# Minibinder designs against a Glossina globin

The target was a globin family profile domain-containing protein from Glossina, possibly a single domain of it.

Target sequence: MIDSGIEYPKPLPKLNLENVSNEMGFTPLEIVALQNIWRLFKKRFKYHSMQIFLAFFNQNHKLIERFRLPSGKFQLNYLCQHSEKMLLLYENVIDKCLDNMANFHGIMADVTVNHRHYGVKYEDINLKSEHVRRYILDYFANQSSPTLVSALAKLSEHFNNRHRPKERDSKSDESEEDS

Starting binder: MSIKVNSREEAAEKIKEMSESGVAGELIRFFQSSDDNGKELSLEEVVEKILSLSEKSNDEEMRDFAIEIRENGFEGIDVMELLILGLYARAEEE

Folding the sequences together gives this model.
């Protein structure tokens, strides 16, 4: 190999393709680690979803009031659906987006427009994604690896780095409904 | 967090401990008050209500869990899972 210094041949020594990140920043091993851990997560989906939900609201107790009627009764149907929807978003991202930035952007744009269908408000995604990451690392510690730790951190960064569309006319404080 | 028990009485005792604080506690107390025509359910009655609702659920995970308990008793049962699936089963009535 010789010359040229471009792809074929040259100096770059053999690329270690197992370490090459794709356009989303994941290596092939990180994708497999995420897919494998998600397969285990899904075996007890309702259990894990509610555990994450309860931990989140224990640390952010005032937010549970979103699910309480003025009478003091809980809207359990709404609460339980909400606990699952954030994790269904995770499933969609893991299934469709780990190697495809356009798909990720499309899903996150859809979340911004239809947040009630996803059960996640835009401003809560960052905080909830951190609880999901910590829960998975804690509960599945025996199946963890540096690769999985790195993959989950990168996934959380994608949720944290998504761009909020520029505000239209700065009407964010109005009761303009976007729900 | 898994909380294993070996009998119905232990399950009720652990649910009592959980009912003392936190969001889980608020939800357990909701169970106790919302299923009564003026009578608050005991924690043992809450456990039985959870099982009855889970057996009738449209969700296979919930039915399988309840059937396992009915057939084999409470030995080794995860009380946190019992509570969580009970919340989902109760939500189906709404």

None of these binders was made or tested, and all structures and binding effects are predictions.

## Design 1: E26L/S52E

In the starting binder, the first template for replacements, E26 hydrogen-bonded to target H61, formed a salt bridge with R68 and touched F74. Binder S52 had no stable contact. The predicted call on E26L/S52E: much worse.

Neither new residue held a contact, and the binder shifted, losing hydrogen bonds to target Q51 and N58. Leucine's inability to replace the polar bonds may explain this.

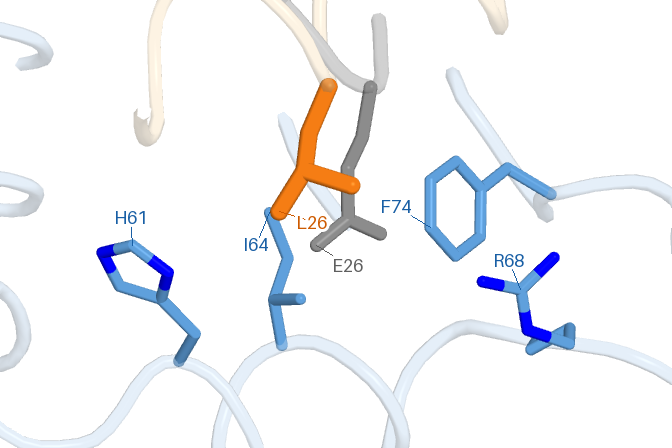
E26L beside target H61, R68 and F74, with the old side chain gray, the new one orange and target residues blue. Each close-up shows one of several predicted models, with close polar atoms joined by dashes; a bond that most other predictions lack is treated as absent in the text.

## Design 2: E81P/A91F

Binder E81 paired with target R44 and touched Y47, while A91 sat against L76, N77 and C80. E81P/A91F appeared to impair predicted binding severely.

No reliable binding mode emerged. Proline removes the charge and can distort a helix, and phenylalanine may have been too bulky.

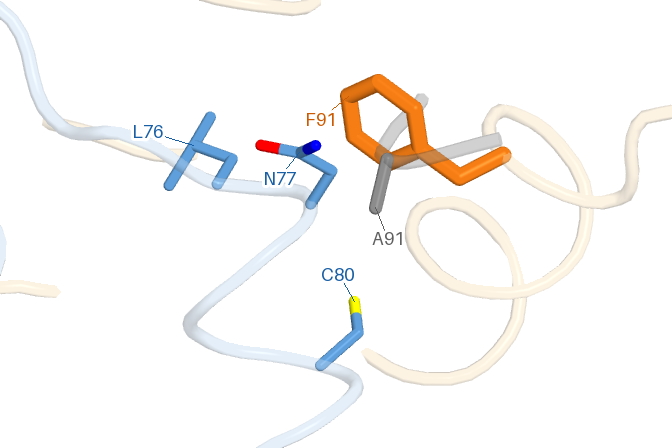
A91F beside target L76, N77 and C80.

## Design 3: E26I/Y88L

Binder E26 bonded to target H61 and R68. Y88 lay against target K46, M50, C80 and E84 and hydrogen-bonded to S83. By the model's reckoning, E26I/Y88L was a far weaker binder than the template.

Its placement was uncertain, perhaps because neither aliphatic side chain could supply the original polar bonds.

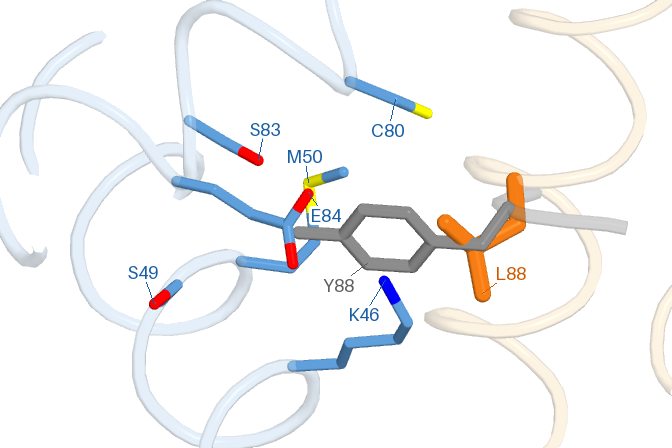
Y88L, overlaid on the template's pose, near target K46, M50, C80 and S83.

## Design 4: M62D/I84K

Binder M62 touched target K46, and I84 rested on Y47, M50 and Q51. In predicted binding, M62D/I84K versus the template gave a large advantage to the template.

The model could not settle on a complex. Both replacements put charges where nonpolar side chains had been, and burying these was probably costly.

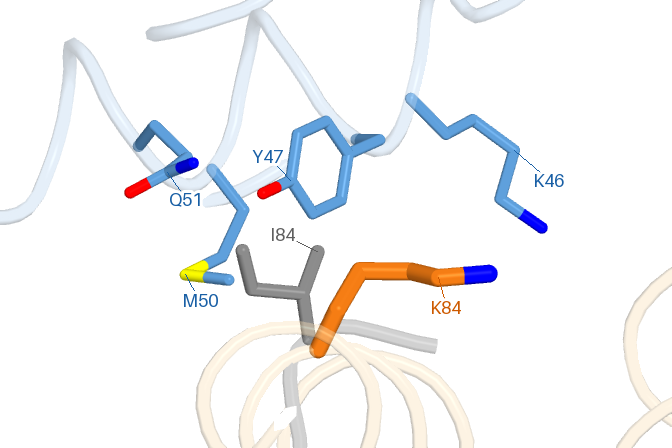
I84K beside target Y47, M50 and Q51.

## Design 5: Y88H/A91Y

Binder Y88 bonded to target S83, and A91, one helical turn along, met L76, N77 and C80. Against the template, Y88H/A91Y likely lost on binding by a wide margin.

No dependable arrangement was found. Histidine may have fallen short of S83, or tyrosine may have crowded the alanine's site.

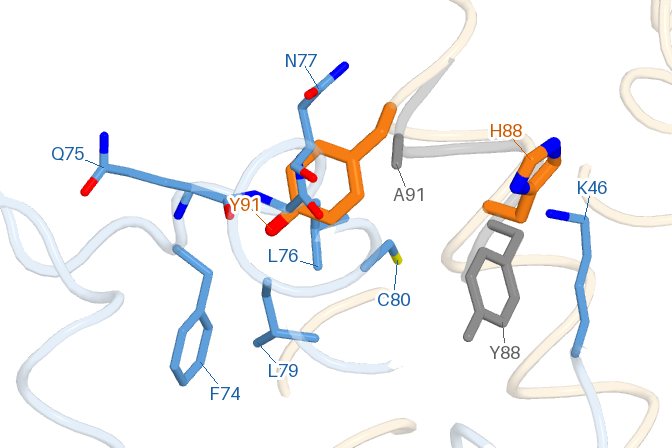
Y88H/A91Y, overlaid on the template's pose, near target K46, L76, N77 and C80.

## Design 6: A24L/L87K

Binder A24 only grazed target L54, as L87 did L76 and C80. Basically, A24L/L87K pushed predicted binding sharply downward.

The docking was unreliable, which such light contacts did little to explain. Added bulk or charge near nonpolar surface was one possibility.

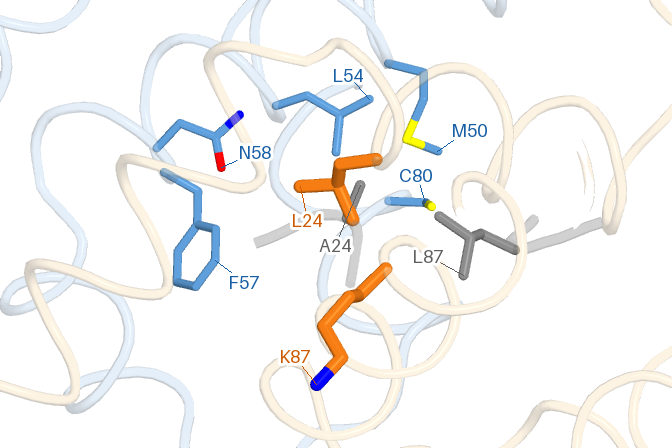
A24L/L87K near target M50, L54, F57 and C80.

## Design 7: D59E/E61V

Binder loop residue D59 formed a salt bridge with target K46, and binder E61 brushed R44, F45, K46 and Y47. The computed call on D59E/E61V: much worse.

The complex was poorly defined. D59E kept its charge but changed its reach, while E61V removed an acid near two basic residues; either might have mattered.

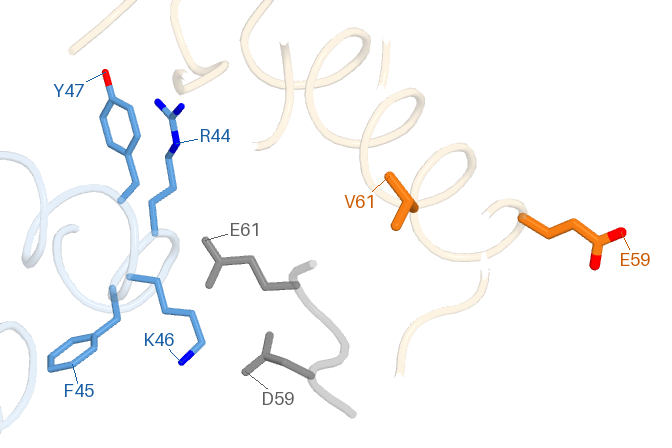
D59E/E61V, overlaid on the template's pose, near target R44, K46 and Y47.

## Design 8: L27Q/D78S

Binder L27 leaned on target F74, and loop residue D78 hydrogen-bonded to Y47. L27Q/D78S appeared to weaken modelled binding greatly.

The binder found no clear position. Glutamine probably suited the aromatic ring less well, and serine is a shorter, weaker hydrogen-bond acceptor than aspartate.

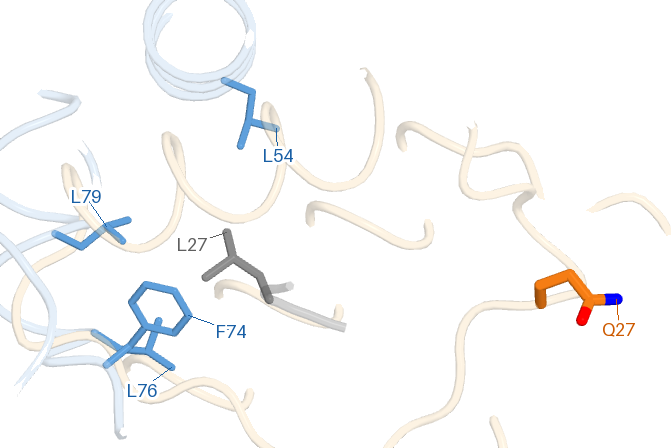
L27Q, overlaid on the template's pose, near target L54, F74 and L76.

## Design 9: E61Y/E94Q

Binder E61 lightly touched target R44 through Y47. The terminal E94 touched target L76 and hydrogen-bonded to the L76 and N77 backbone. The model reckoned E61Y/E94Q a much weaker binder than the template.

No new contacts could be trusted. Both replacements removed negative charge, which may have reduced attraction to this rather basic face.

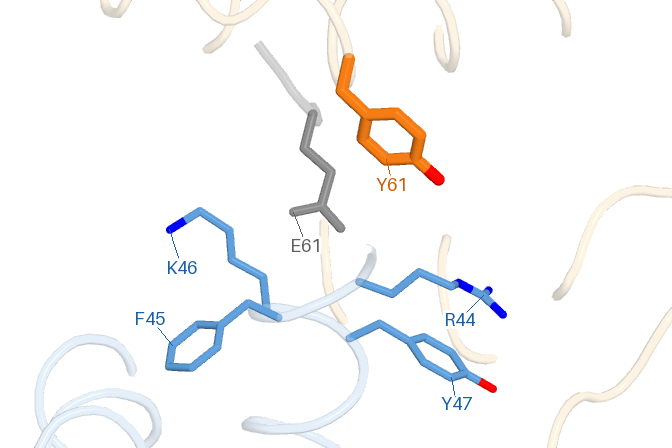
E61Y, overlaid on the template's pose, near target R44, F45, K46 and Y47.

## Design 10: L27Y/A91T

Binder L27 contacted target F74, and A91 contacted L76, N77 and C80. Between L27Y/A91T and the template, the predicted advantage went heavily to the template.

The binding mode was unresolved. Both side chains grew and gained a hydroxyl, possibly too much for snug sites. Branched threonine also favors helices less than alanine does.

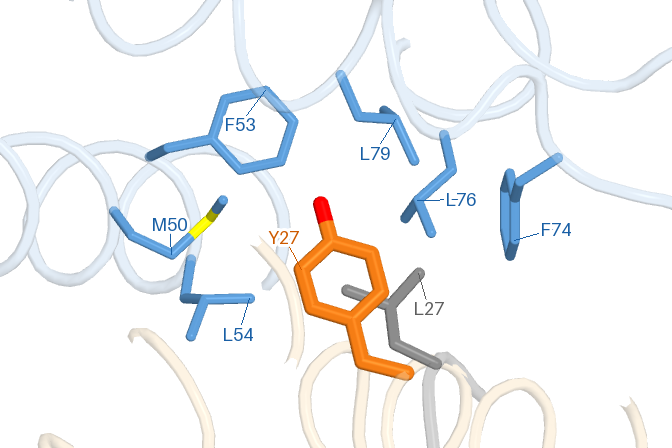
L27Y near target L54, F74, L76 and L79.

## Design 11: A24M/E26V

Binder A24 skimmed target L54, and E26 bonded to H61 and R68. Against the template, A24M/E26V likely lost badly on binding.

The model could not place it with confidence. Valine, like leucine and isoleucine, lacked glutamate's polar bonds, though methionine's bulk could also have contributed.

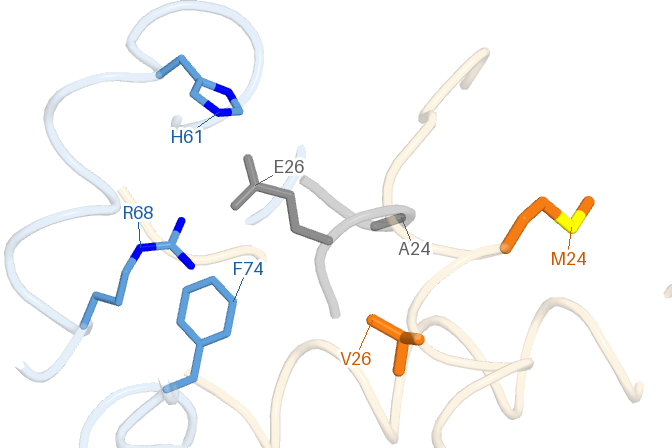
A24M/E26V, overlaid on the template's pose, near target H61, R68 and F74.

## Design 12: F30E/R90K

Binder F30 lay against target K73, F74 and L76, and R90 touched L76. Basically, F30E/R90K pushed predicted binding upward.

E30 gave up L76, kept K73 and F74, and added a hydrogen bond to the F74 backbone. K90 still touched L76. An acid may have suited this lysine-bearing loop better than a ring, although neither replacement was tried alone. This design became the template.

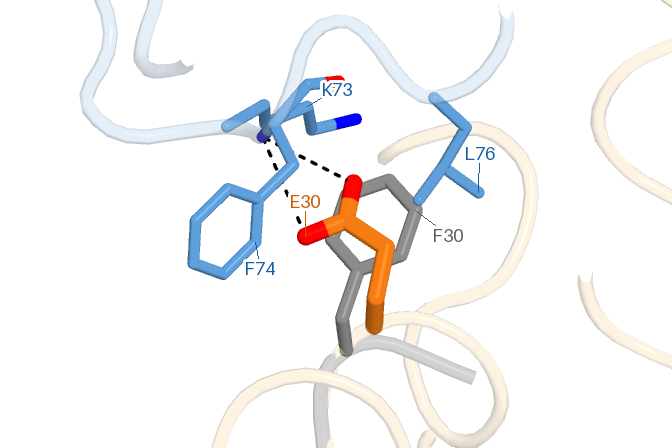
F30E beside target K73, F74 and L76.

## Design 13: E26I/D78Y

In the new template, E26 still bonded to target H61 and R68, and D78 to Y47. The predicted call on E26I/D78Y: much worse.

I26 retained only F74, Y78 held no stable contact, and binder L27 lost F74. Binder M80 and I84 gained contact with target L54, and L87 with M50, but this apparently could not offset the lost polar bonds.

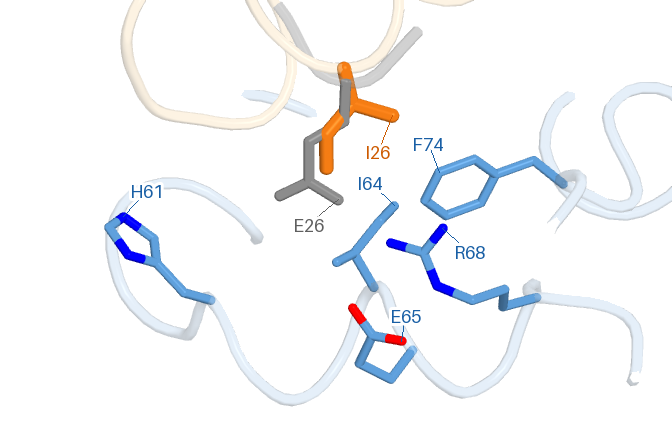
E26I beside target H61, R68 and F74.

## Design 14: E81Y/I84E

Binder E81 formed its salt bridge with target R44, and I84 covered Y47, M50 and Q51. E81Y/I84E appeared to impair predicted binding substantially.

Y81 touched R44 and Y47 without the charge pairing. The binder's new E84 kept all three neighbors and hydrogen-bonded to Q51, while E94 lost its bond to target N77. The added bond probably did not repay a lost salt bridge and a charge beside M50.

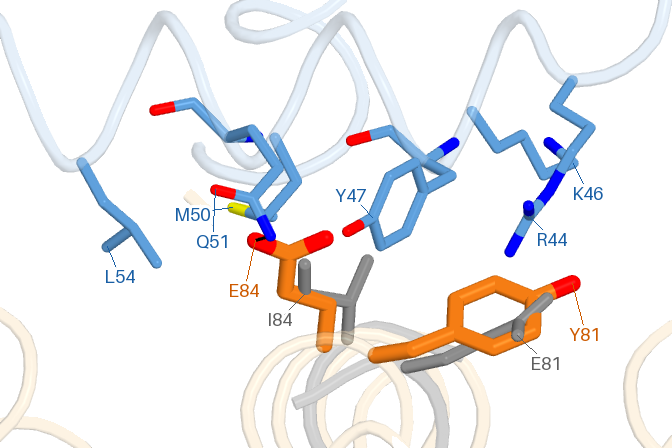
E81Y/I84E near target R44, Y47, M50 and Q51.

## Design 15: E30D/E93Q

Binder E30 touched target K73 and F74 and bonded to the F74 backbone, whereas E93 had no lasting contact. By the model's reckoning, E30D/E93Q was a stronger binder than the template.

D30 kept those contacts and added a hydrogen bond from its own backbone to K73. Binder A24 settled against target L54, and Q93 stayed clear of the target. The shorter acid may have drawn the loop closer, though an effect of E93Q could not be excluded. Both replacements were carried forward.

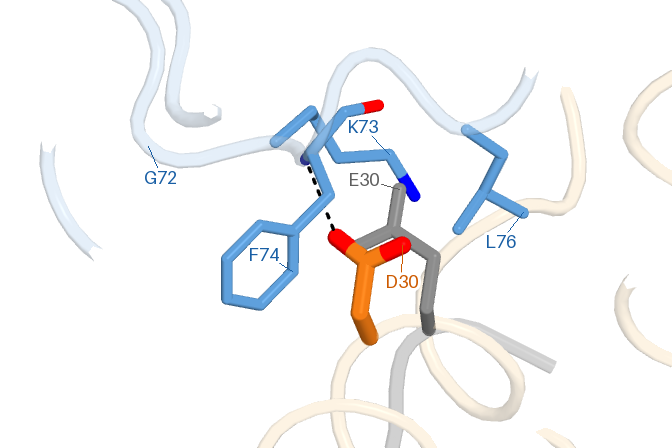
E30D beside target G72, K73 and F74.

## Design 16: E81N/I84Q

Binder E81 still paired with target R44, and I84 met Y47, M50 and Q51. For E81N/I84Q versus the template, the computed advantage lay strongly with the template.

N81 made a hydrogen bond to R44 in place of the salt bridge, Q84 lost Q51, and binder M62 lost K46. Binder L87 gained M50, and Y88 bonded to target E84. Neutral amides seemed poor substitutes for a charge pair and a nonpolar contact.

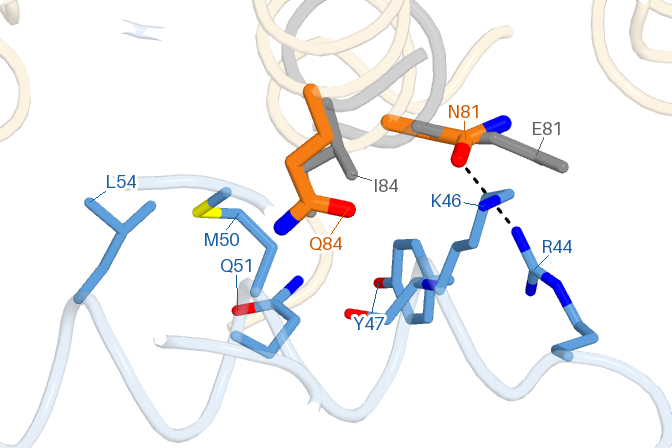
E81N/I84Q near target R44, Y47, M50 and Q51.

## Design 17: D78L/L87G

Binder D78 hydrogen-bonded to target Y47, and L87 grazed L76 and C80. Against the template, D78L/L87G likely lost heavily on binding.

No convincing complex resulted. Leucine could not make the Y47 bond, and glycine may have loosened the binder's last helix.

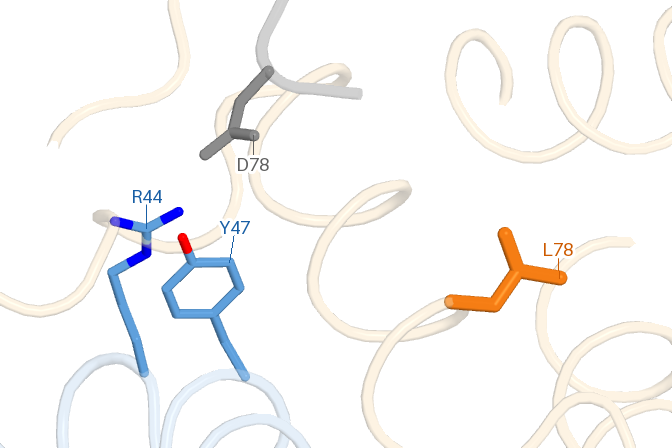
D78L, overlaid on the template's pose, near target R44 and Y47.

## The final design

The best was design 15, which differed from the start by F30D/R90K/E93Q. It was predicted to bind far better than the starting binder, with a confidently modelled interface.

Final binder: MSIKVNSREEAAEKIKEMSESGVAGELIRDFQSSDDNGKELSLEEVVEKILSLSEKSNDEEMRDFAIEIRENGFEGIDVMELLILGLYAKAEQE

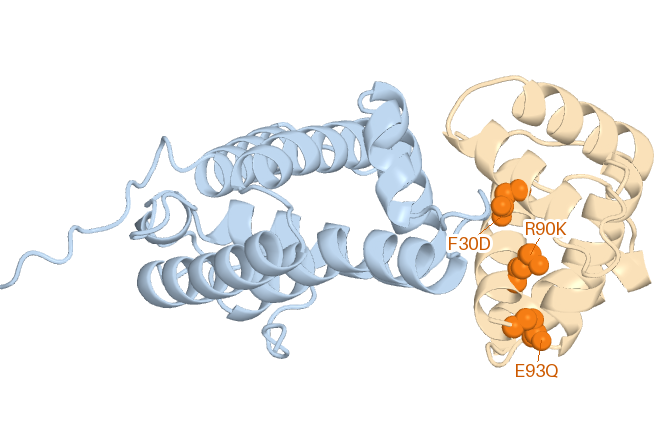
The final complex, with the target pale blue, the binder pale orange and side chains that differ from the start as orange spheres.

## What the predictions favored

Replacements always came in pairs, so single-position preferences remained inferences. The predictions favored acids at binder positions 26, facing target H61 and R68; 78, facing Y47; and 81, facing R44. At position 30 they favored a short acid against the target's K73–F74 loop, where binder S33 also bonded to K73.

Between these polar anchors, the favored binder kept nonpolar side chains: V23 and A24 at target L54, L27 at F74, M62 at K46, and I84 at Y47 and M50. Y88 offered both a ring for packing and a hydroxyl for target S83, A91 stayed small against L76 and C80, and E94 bonded to the L76 and N77 backbone.

The predictions argued against removing the acids at binder positions 26, 61, 78 and 81, enlarging A24 or A91, replacing L87 or Y88, and putting polar groups at 27, 62 or 84.